# A helical minibinder against tRNA-specific adenosine deaminase

A tryptophan on a helix near the target's N-terminus is the landmark of this site, which continues past a tyrosine to a lysine-rich edge. The target is tRNA-specific adenosine deaminase from an Alphaproteobacteria bacterium, and the binder is a 78-residue minibinder that lays two helices along it. All structures and mutation effects here come from computation rather than experiment.

Target sequence: MFVKVKKYWSKRVEYNMNEYFMKLALDLAKKSFKQNEIPVGCVLVNDKNEIISCASNSMVKNHDPTSHAEIVAIRKACKKLKTTKLLNFSIYTTLEPCLMCESLIISVGIKKIYFGAFSDNVKIHKRKIKNYFSSNNNYEFFGGFKEKECSDLIINALEKKR

Starting binder: DEIDELEEDLEELKDDHEQVQKPAMAMEKQARKELAKTTDDPELVEDAKKYGKEFMKEMAEMFIDFMKELKKEIKKLQ

Structure prediction before any mutation:
């Protein structure tokens, strides 16, 4: 029964908007795959559904192990807005954030995290420490957007780097 | 009156759908603009346009289906 029709419609709109931003993040990941990077793309969106920054993995190009797509996108947004806080932002990334990226996301105050591939399913992180953020239940992690496409891209990239 | 409430929600939802389409076109235009600053790859900018058209089409089809289901439920209450 449709008791809250407007709520159901809003949720469907929100889901499809999230799919739109994740498709863009996936395209960025595909570009970084062609550049011999671990193929991760990231889009950072404000509360008006405006893209403020986007990035792809740049670890190899920059010779910098911290140049993950999420880190680069957050640094760009902070420089652009001249701030260290990104309140009411959403982040879209094609791979479940690692501990380093998760820590930065929390530090700048981003509370809505959308991701594609689960790191367990593509075996890219050795360990997950979820308990760090279980004490901060204001944070929302939503995985599985374009999951197959995001996962296949990473799996293919790992197979090529053998 | 449950039927009157659903019919009010139906009219508000029609307005909300039109309001979604206008911001969705603005969203797509802004996304193309921002991607053009970030990349020199015209395929990415064109993909943002393509995905925006797909988004608006999917929303329109989903809205039509959703309205049909809502009207069907209203008839069941009559």
């Amino acid at each position: 029964m449709f008791v809250k029709v407007k709520k159901y419609w809003s949720k469907r709109v929100e889901y499809n908007m999230n799919e739109y931003f994740m498709k863009l993040a996936l395209d960025l990941a595909k570009k970084s795959f062609k550049q011999n990077e671990i193929p991760v793309g990231c889009v950072l969106v404000n509360d008006k559904n405006e893209i403020i920054s986007c990035a792809s993995n740049s670890m190899v190009k920059n010779h910098d192990p911290t140049s993950h797509a999420e880190i680069v996108a957050i640094r760009k947004a902070c420089k652009k807005l001249k701030t260290t806080k990104l309140l009411n932002f959403s982040i879209y990334t094609t791979l479940e954030p690692c501990l380093m990226c998760e820590s930065l996301i929390i530090s700048v105050g981003i509370k809505k995290i959308y991701f594609g591939a689960f790191s367990d399913n593509v075996k890219i992180h050795k360990r997950k420490i979820k308990n760090y953020f279980s004490s901060n239940n204001n944070y929302e992690f939503f995985g599985g957007f374009k999951e197959k496409e995001c996962s296949d891209l990473i799996i293919n990239a790992l197979e090529k780097k053998r | 009156d449950e039927i009157d409430e659903l019919e009010e929600d139906l009219e508000e939802l029609k307005d909300d759908h039109e309001q979604v389409q206008k911001p969705a076109m603005a969203m797509e235009k802004q996304a193309r603009k921002e991607l053009a600053k970030t990349t020199d790859d015209p395929e990415l900018v064109e993909d943002a346009k393509k995905y925006g058209k797909e988004f608006m089409k999917e929303m329109a089809e989903m809205f039509i289906d959703f309205m049909k289901e809502l009207k069907k439920e209203i008839k069941k209450l009559q």

Each trial mutates the binder and is compared with the template, the best design up to that point.

## Around the target's tryptophan and tyrosine

In the first trial, L35→P + Y51→F is strongly disfavored by the calculation, which finds no reliable pose. Binder Y51 lies against target Y20, K23, L24 and D27, and phenylalanine lacks the hydroxyl for its hydrogen bond to D27. L35 only grazes the target, but proline there may disrupt helix 1. Either mutation could be responsible.

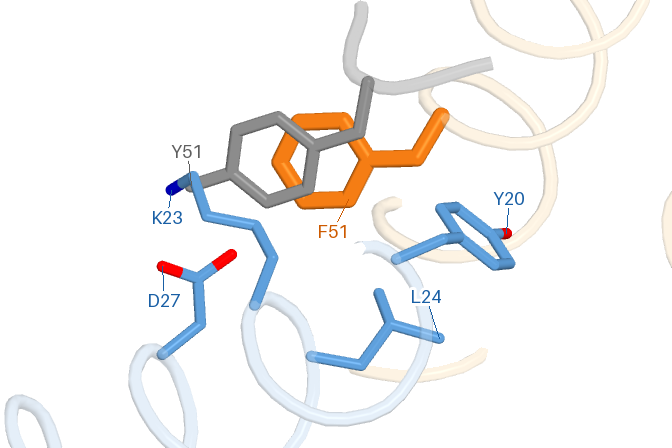
Y51→F beside target Y20, K23, L24 and D27, with the old side chain gray, the new one orange and target residues blue. These views use one predicted model apiece and draw its polar contacts as dashes; the text follows the consensus of the predictions, so the two can differ.

E12→Q + D16→E is predicted to be harmless, though no improvement, so the template stays. Q12 gives up the salt bridge to target K6 and rests on target F2, while the longer E16 takes the bridge over. That lysine can apparently be served from either position.

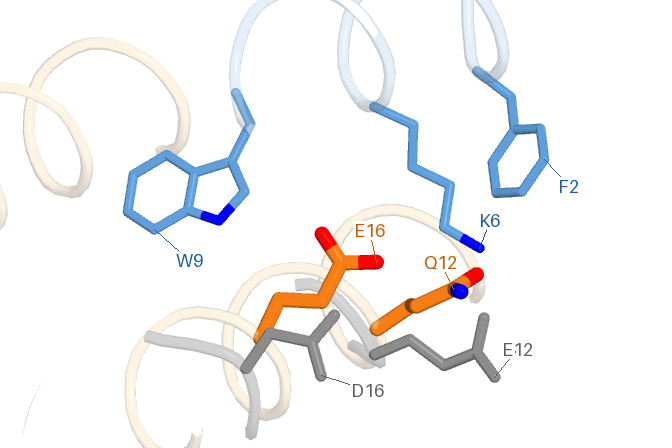
E12→Q + D16→E with target F2, K6 and W9.

The calculation disfavors L6→V + H17→R. Binder V6 makes firmer contact with target F2, but R17 loses the histidine's packing on target W9, perhaps because a flexible, charged chain settles less readily on the indole. The hydrogen bond from the binder's A48 backbone to target Y20 also disappears.

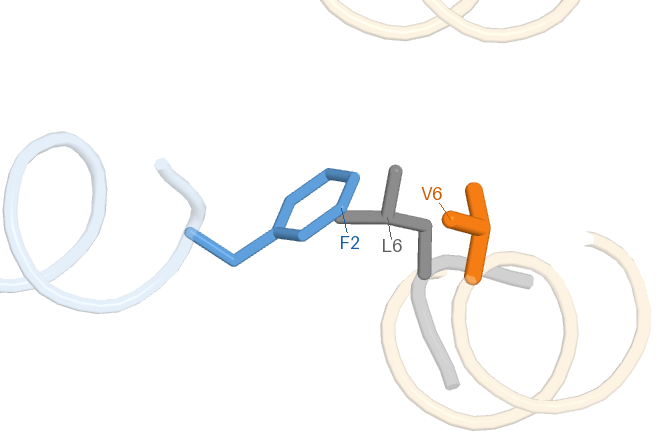
L6→V near target F2, with the old binder laid onto the new pose.

L13→F + M62→L comes out neutral and is not kept. Binder F13 extends from target W9 to F2 and K6, and L62 covers target W9 and R12 as the methionine does. Both positions seem to tolerate another hydrophobic side chain.

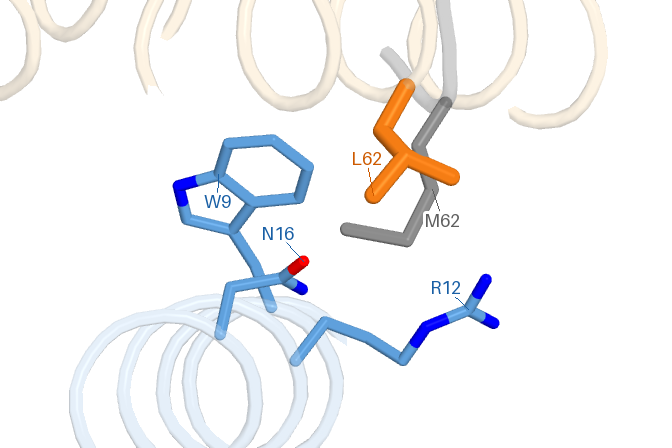
M62→L with target W9, R12 and N16.

E12→D + M59→W is predicted to be harmful. The shorter D12 loses the salt bridge to target K6, with no other acid stepping in. Binder M59 fits against target W9 and V13, whereas the bulky tryptophan only brushes them, and the A48 hydrogen bond is again lost.

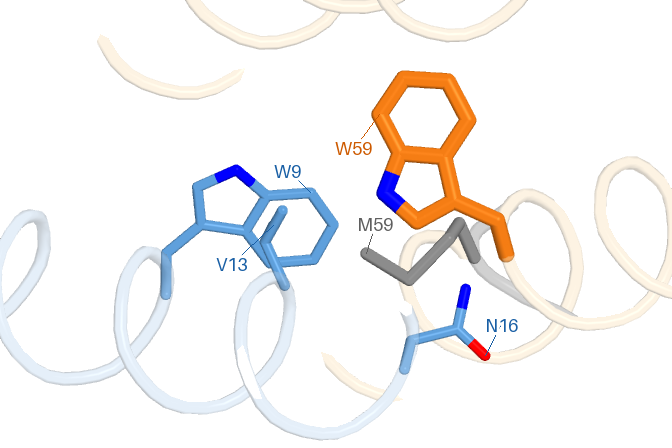
M59→W with target W9, V13 and N16.

E28→R + E58→Y is disfavored by the calculation, and no dependable pose emerges. The two glutamates make only glancing contact, with target Y20 and N16 respectively, so the contacts do not explain the result.

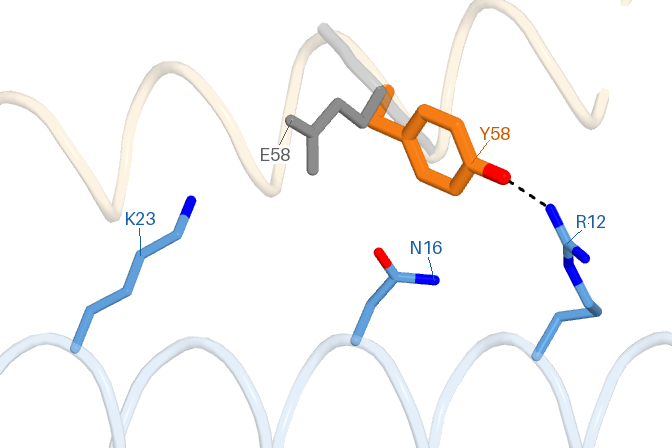
E58→Y with target R12, N16 and K23.

## The binder's loop and helix 1

D9→Q + T39→E is predicted to be helpful and becomes the template. Binder Q9 reaches lightly toward target F2, V3 and V5, where the aspartate has no lasting contact. In the loop, T39's hydrogen bond to target K31 gives way to E39 packing on target C54 and forming a salt bridge with K76. An acid plausibly suits this basic edge, although the gain belongs to the pair.

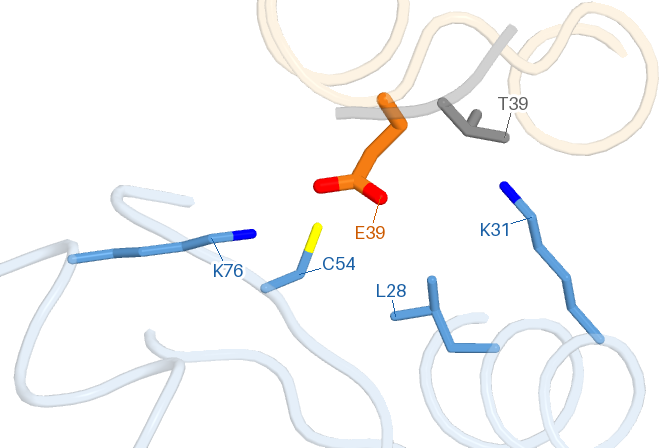
T39→E with target L28, K31, C54 and K76.

The calculation strongly disfavors E12→G + A31→E, leaving the pose uncertain. In the template, binder A31 nestles against target Y20 and I51, where glutamate would push a charge into a largely nonpolar spot. E12 now only skims target K6, but glycine could weaken helix 1.

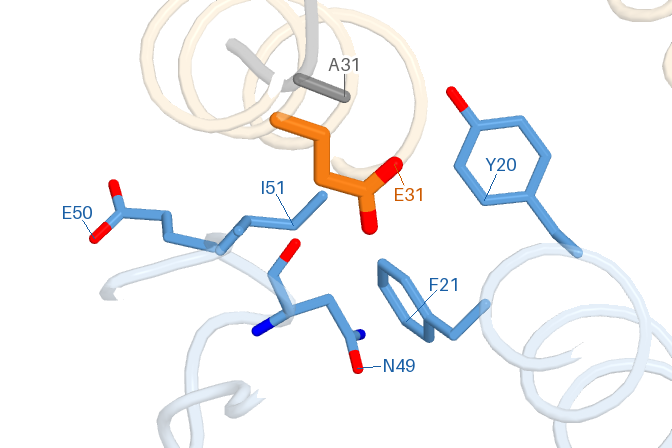
A31→E with target Y20, F21, N49, E50 and I51, the variant laid onto the earlier design's pose.

E5→Q + E34→R is predicted to be very harmful, and the binder cannot be placed reliably. Binder E5 has no stable target contact, while E34 lies on target I51 and pairs with K80. Replacing that salt bridge with two facing positive charges is the likelier cause.

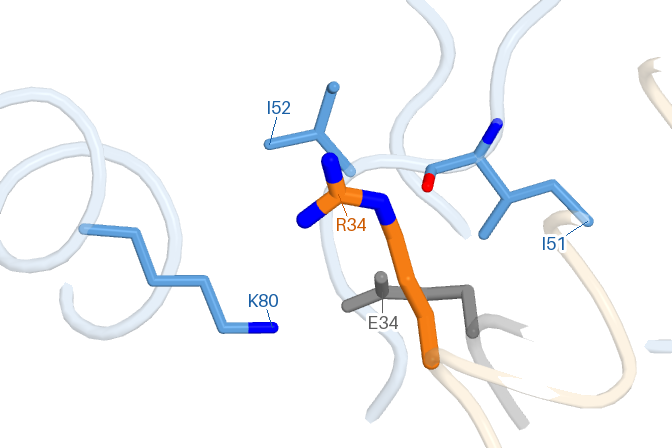
E34→R with target I51, I52 and K80.

D16→I + A31→F is heavily disfavored, also without a trustworthy pose. Binder D16 sits at the fringe of target K6 and W9, and isoleucine removes its charge. Phenylalanine at 31 is nonpolar but probably too large for the alanine's place beside target Y20 and I51.

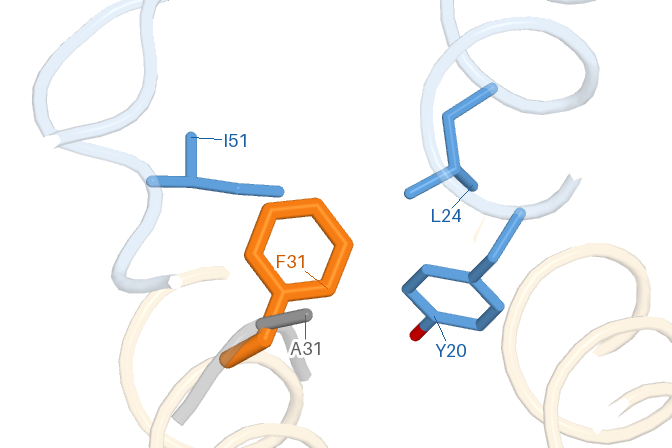
A31→F with target Y20, L24 and I51, the variant laid onto the earlier design's pose.

The calculation favors H17→Y + L44→I, and both mutations enter the template. Binder H17 has no consistent contact in the preceding template, whereas Y17 packs on target W9. I44 touches target D27 and L28 just as the leucine does, so the new aromatic contact is the more plausible contributor.

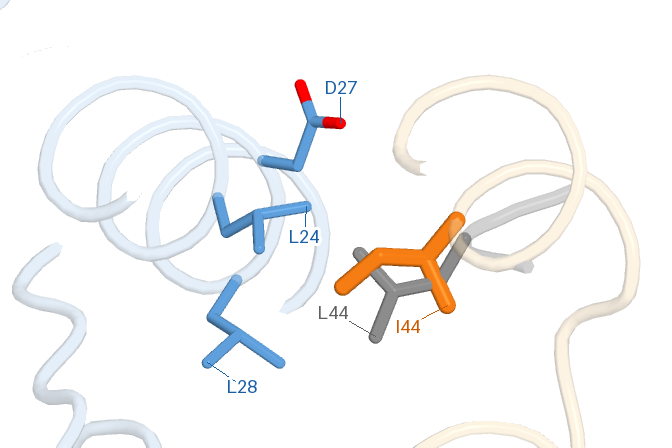
L44→I with target L24, D27 and L28.

Q30→D + A31→R is predicted to do severe harm, with no convincing pose. Binder Q30 leans on target E50 and hydrogen-bonds to the backbone of target I51. Aspartate is shorter, cannot donate a hydrogen bond and brings a like charge toward E50, while arginine probably crowds the space by target Y20.

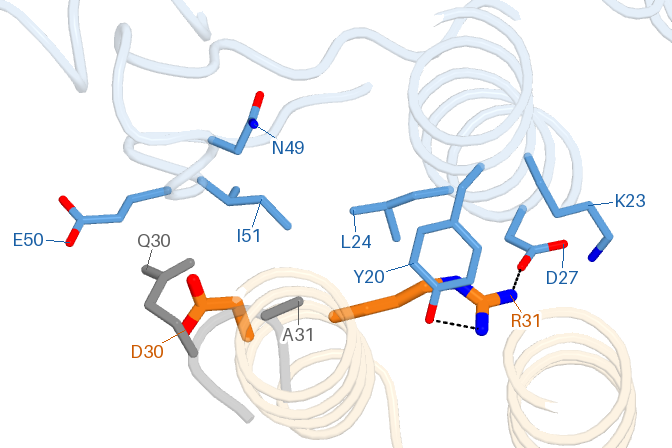
Q30→D + A31→R with target Y20, K23, L24, D27, N49, E50 and I51.

A31→V + D47→N is strongly disfavored by the calculation. The new contacts look reasonable: V31 touches target I51 as well as Y20, and N47 replaces an acid facing target D27 with a hydrogen bond. Nearby, however, binder L35, E39 and I44 lose their packing on target L24, C54 and D27, respectively. Even valine may be large enough to shift this end of the binder.

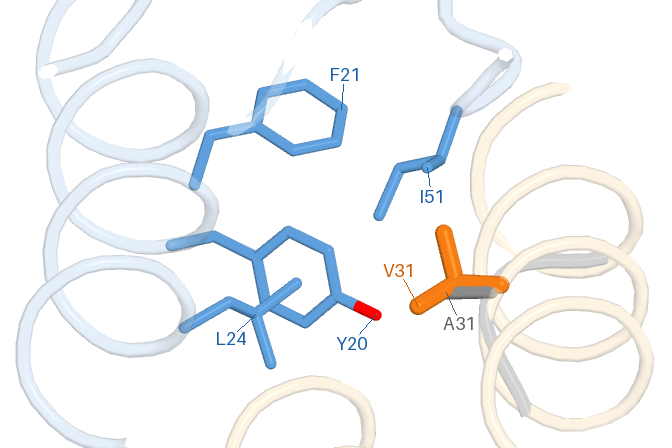
A31→V with target Y20, F21, L24 and I51.

## The two ends of the site

D47→N + F66→L is predicted to be helpful and is carried forward. Binder N47 again hydrogen-bonds to target D27, presumably relieving repulsion, though I44 loses its packing. L66 keeps target V5 and Y8 but lets go of W9, and binder M62 gains contact with Y8. Since N47 appears in both this trial and the previous one, V31 is the likely source of that earlier loss.

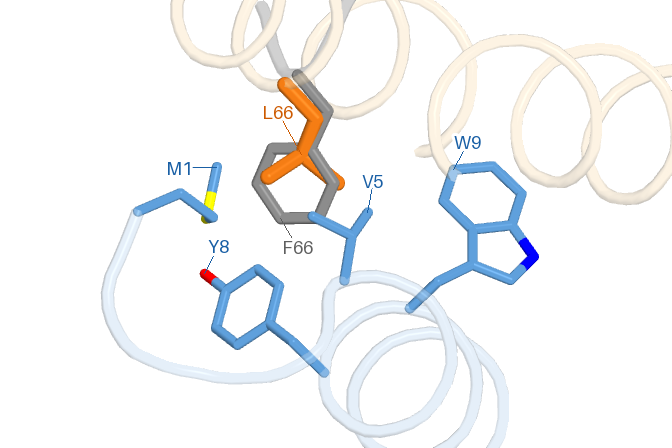
F66→L with target M1, V5, Y8 and W9.

Q9→Y + A48→Y is sharply disfavored. In the template, binder Q9 hydrogen-bonds to the backbone of target V5. Y9 instead bonds to the backbone of target K6 and packs on both residues, while binder D16 loses its salt bridge to K6. Y48 reaches target L24 but forfeits the backbone hydrogen bond to Y20, suggesting that the larger side chain disturbs a close fit.

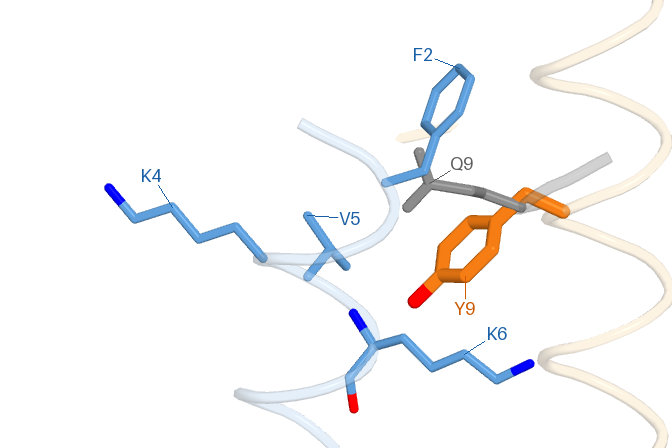
Q9→Y with target F2, K4, V5 and K6.

For T38→F + K57→Q the calculation shows essentially no change, and the template stands. Binder T38 scarcely meets target C54, whereas F38 spreads over target I52, S53 and C54. Neither residue at 57 holds a target contact. The added packing brings no net predicted benefit.

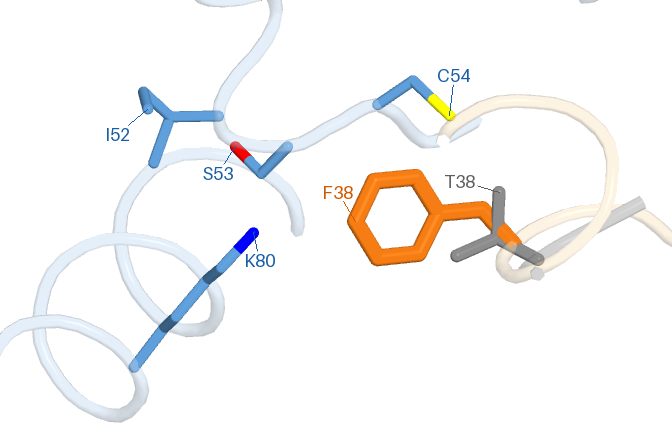
T38→F with target I52, S53, C54 and K80.

## The complete interface

The best design carries D9→Q + H17→Y + T39→E + L44→I + D47→N + F66→L. The calculation favors it strongly over the start and models its interface with confidence.

Final binder: DEIDELEEQLEELKDDYEQVQKPAMAMEKQARKELAKTEDDPEIVENAKKYGKEFMKEMAEMFIDLMKELKKEIKKLQ

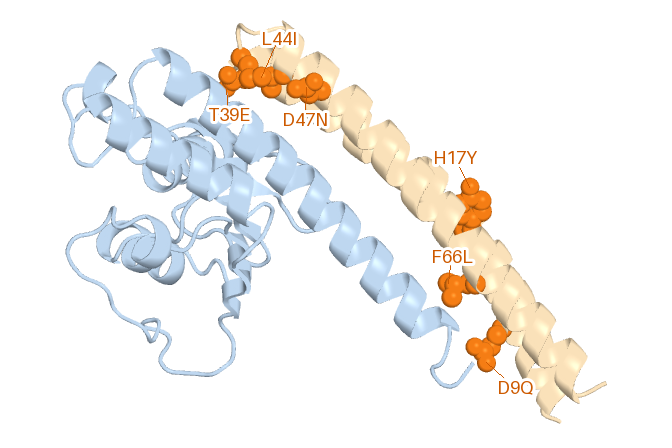
The whole final complex, with the target pale blue, the binder pale orange and side chains that differ from the start as orange spheres.

Around target W9, the predictions favor nonpolar and aromatic cover from binder L13, Y17, V20, M59, M62 and F63, with L66 and L70 continuing onto target V5. Around target Y20, they favor M27 and Y51 together with small residues at 31 and 48. Every larger residue tried at those two positions belongs to a strongly disfavored design, though always with a second mutation.

At the edges, the predictions favor matched charges: binder E12 and D16 for target K6, E54 for K23, E34 for K80, and E39 for the lysines near the loop (K31 in the final model). Neutral hydrogen-bonding side chains fit elsewhere, with binder N47 and Y51 facing target D27, and Q9 and Q30 reaching the target's backbone. The calculations argue against bulk at 31, 48 or 59, like charges across the interface, and proline or glycine within helix 1.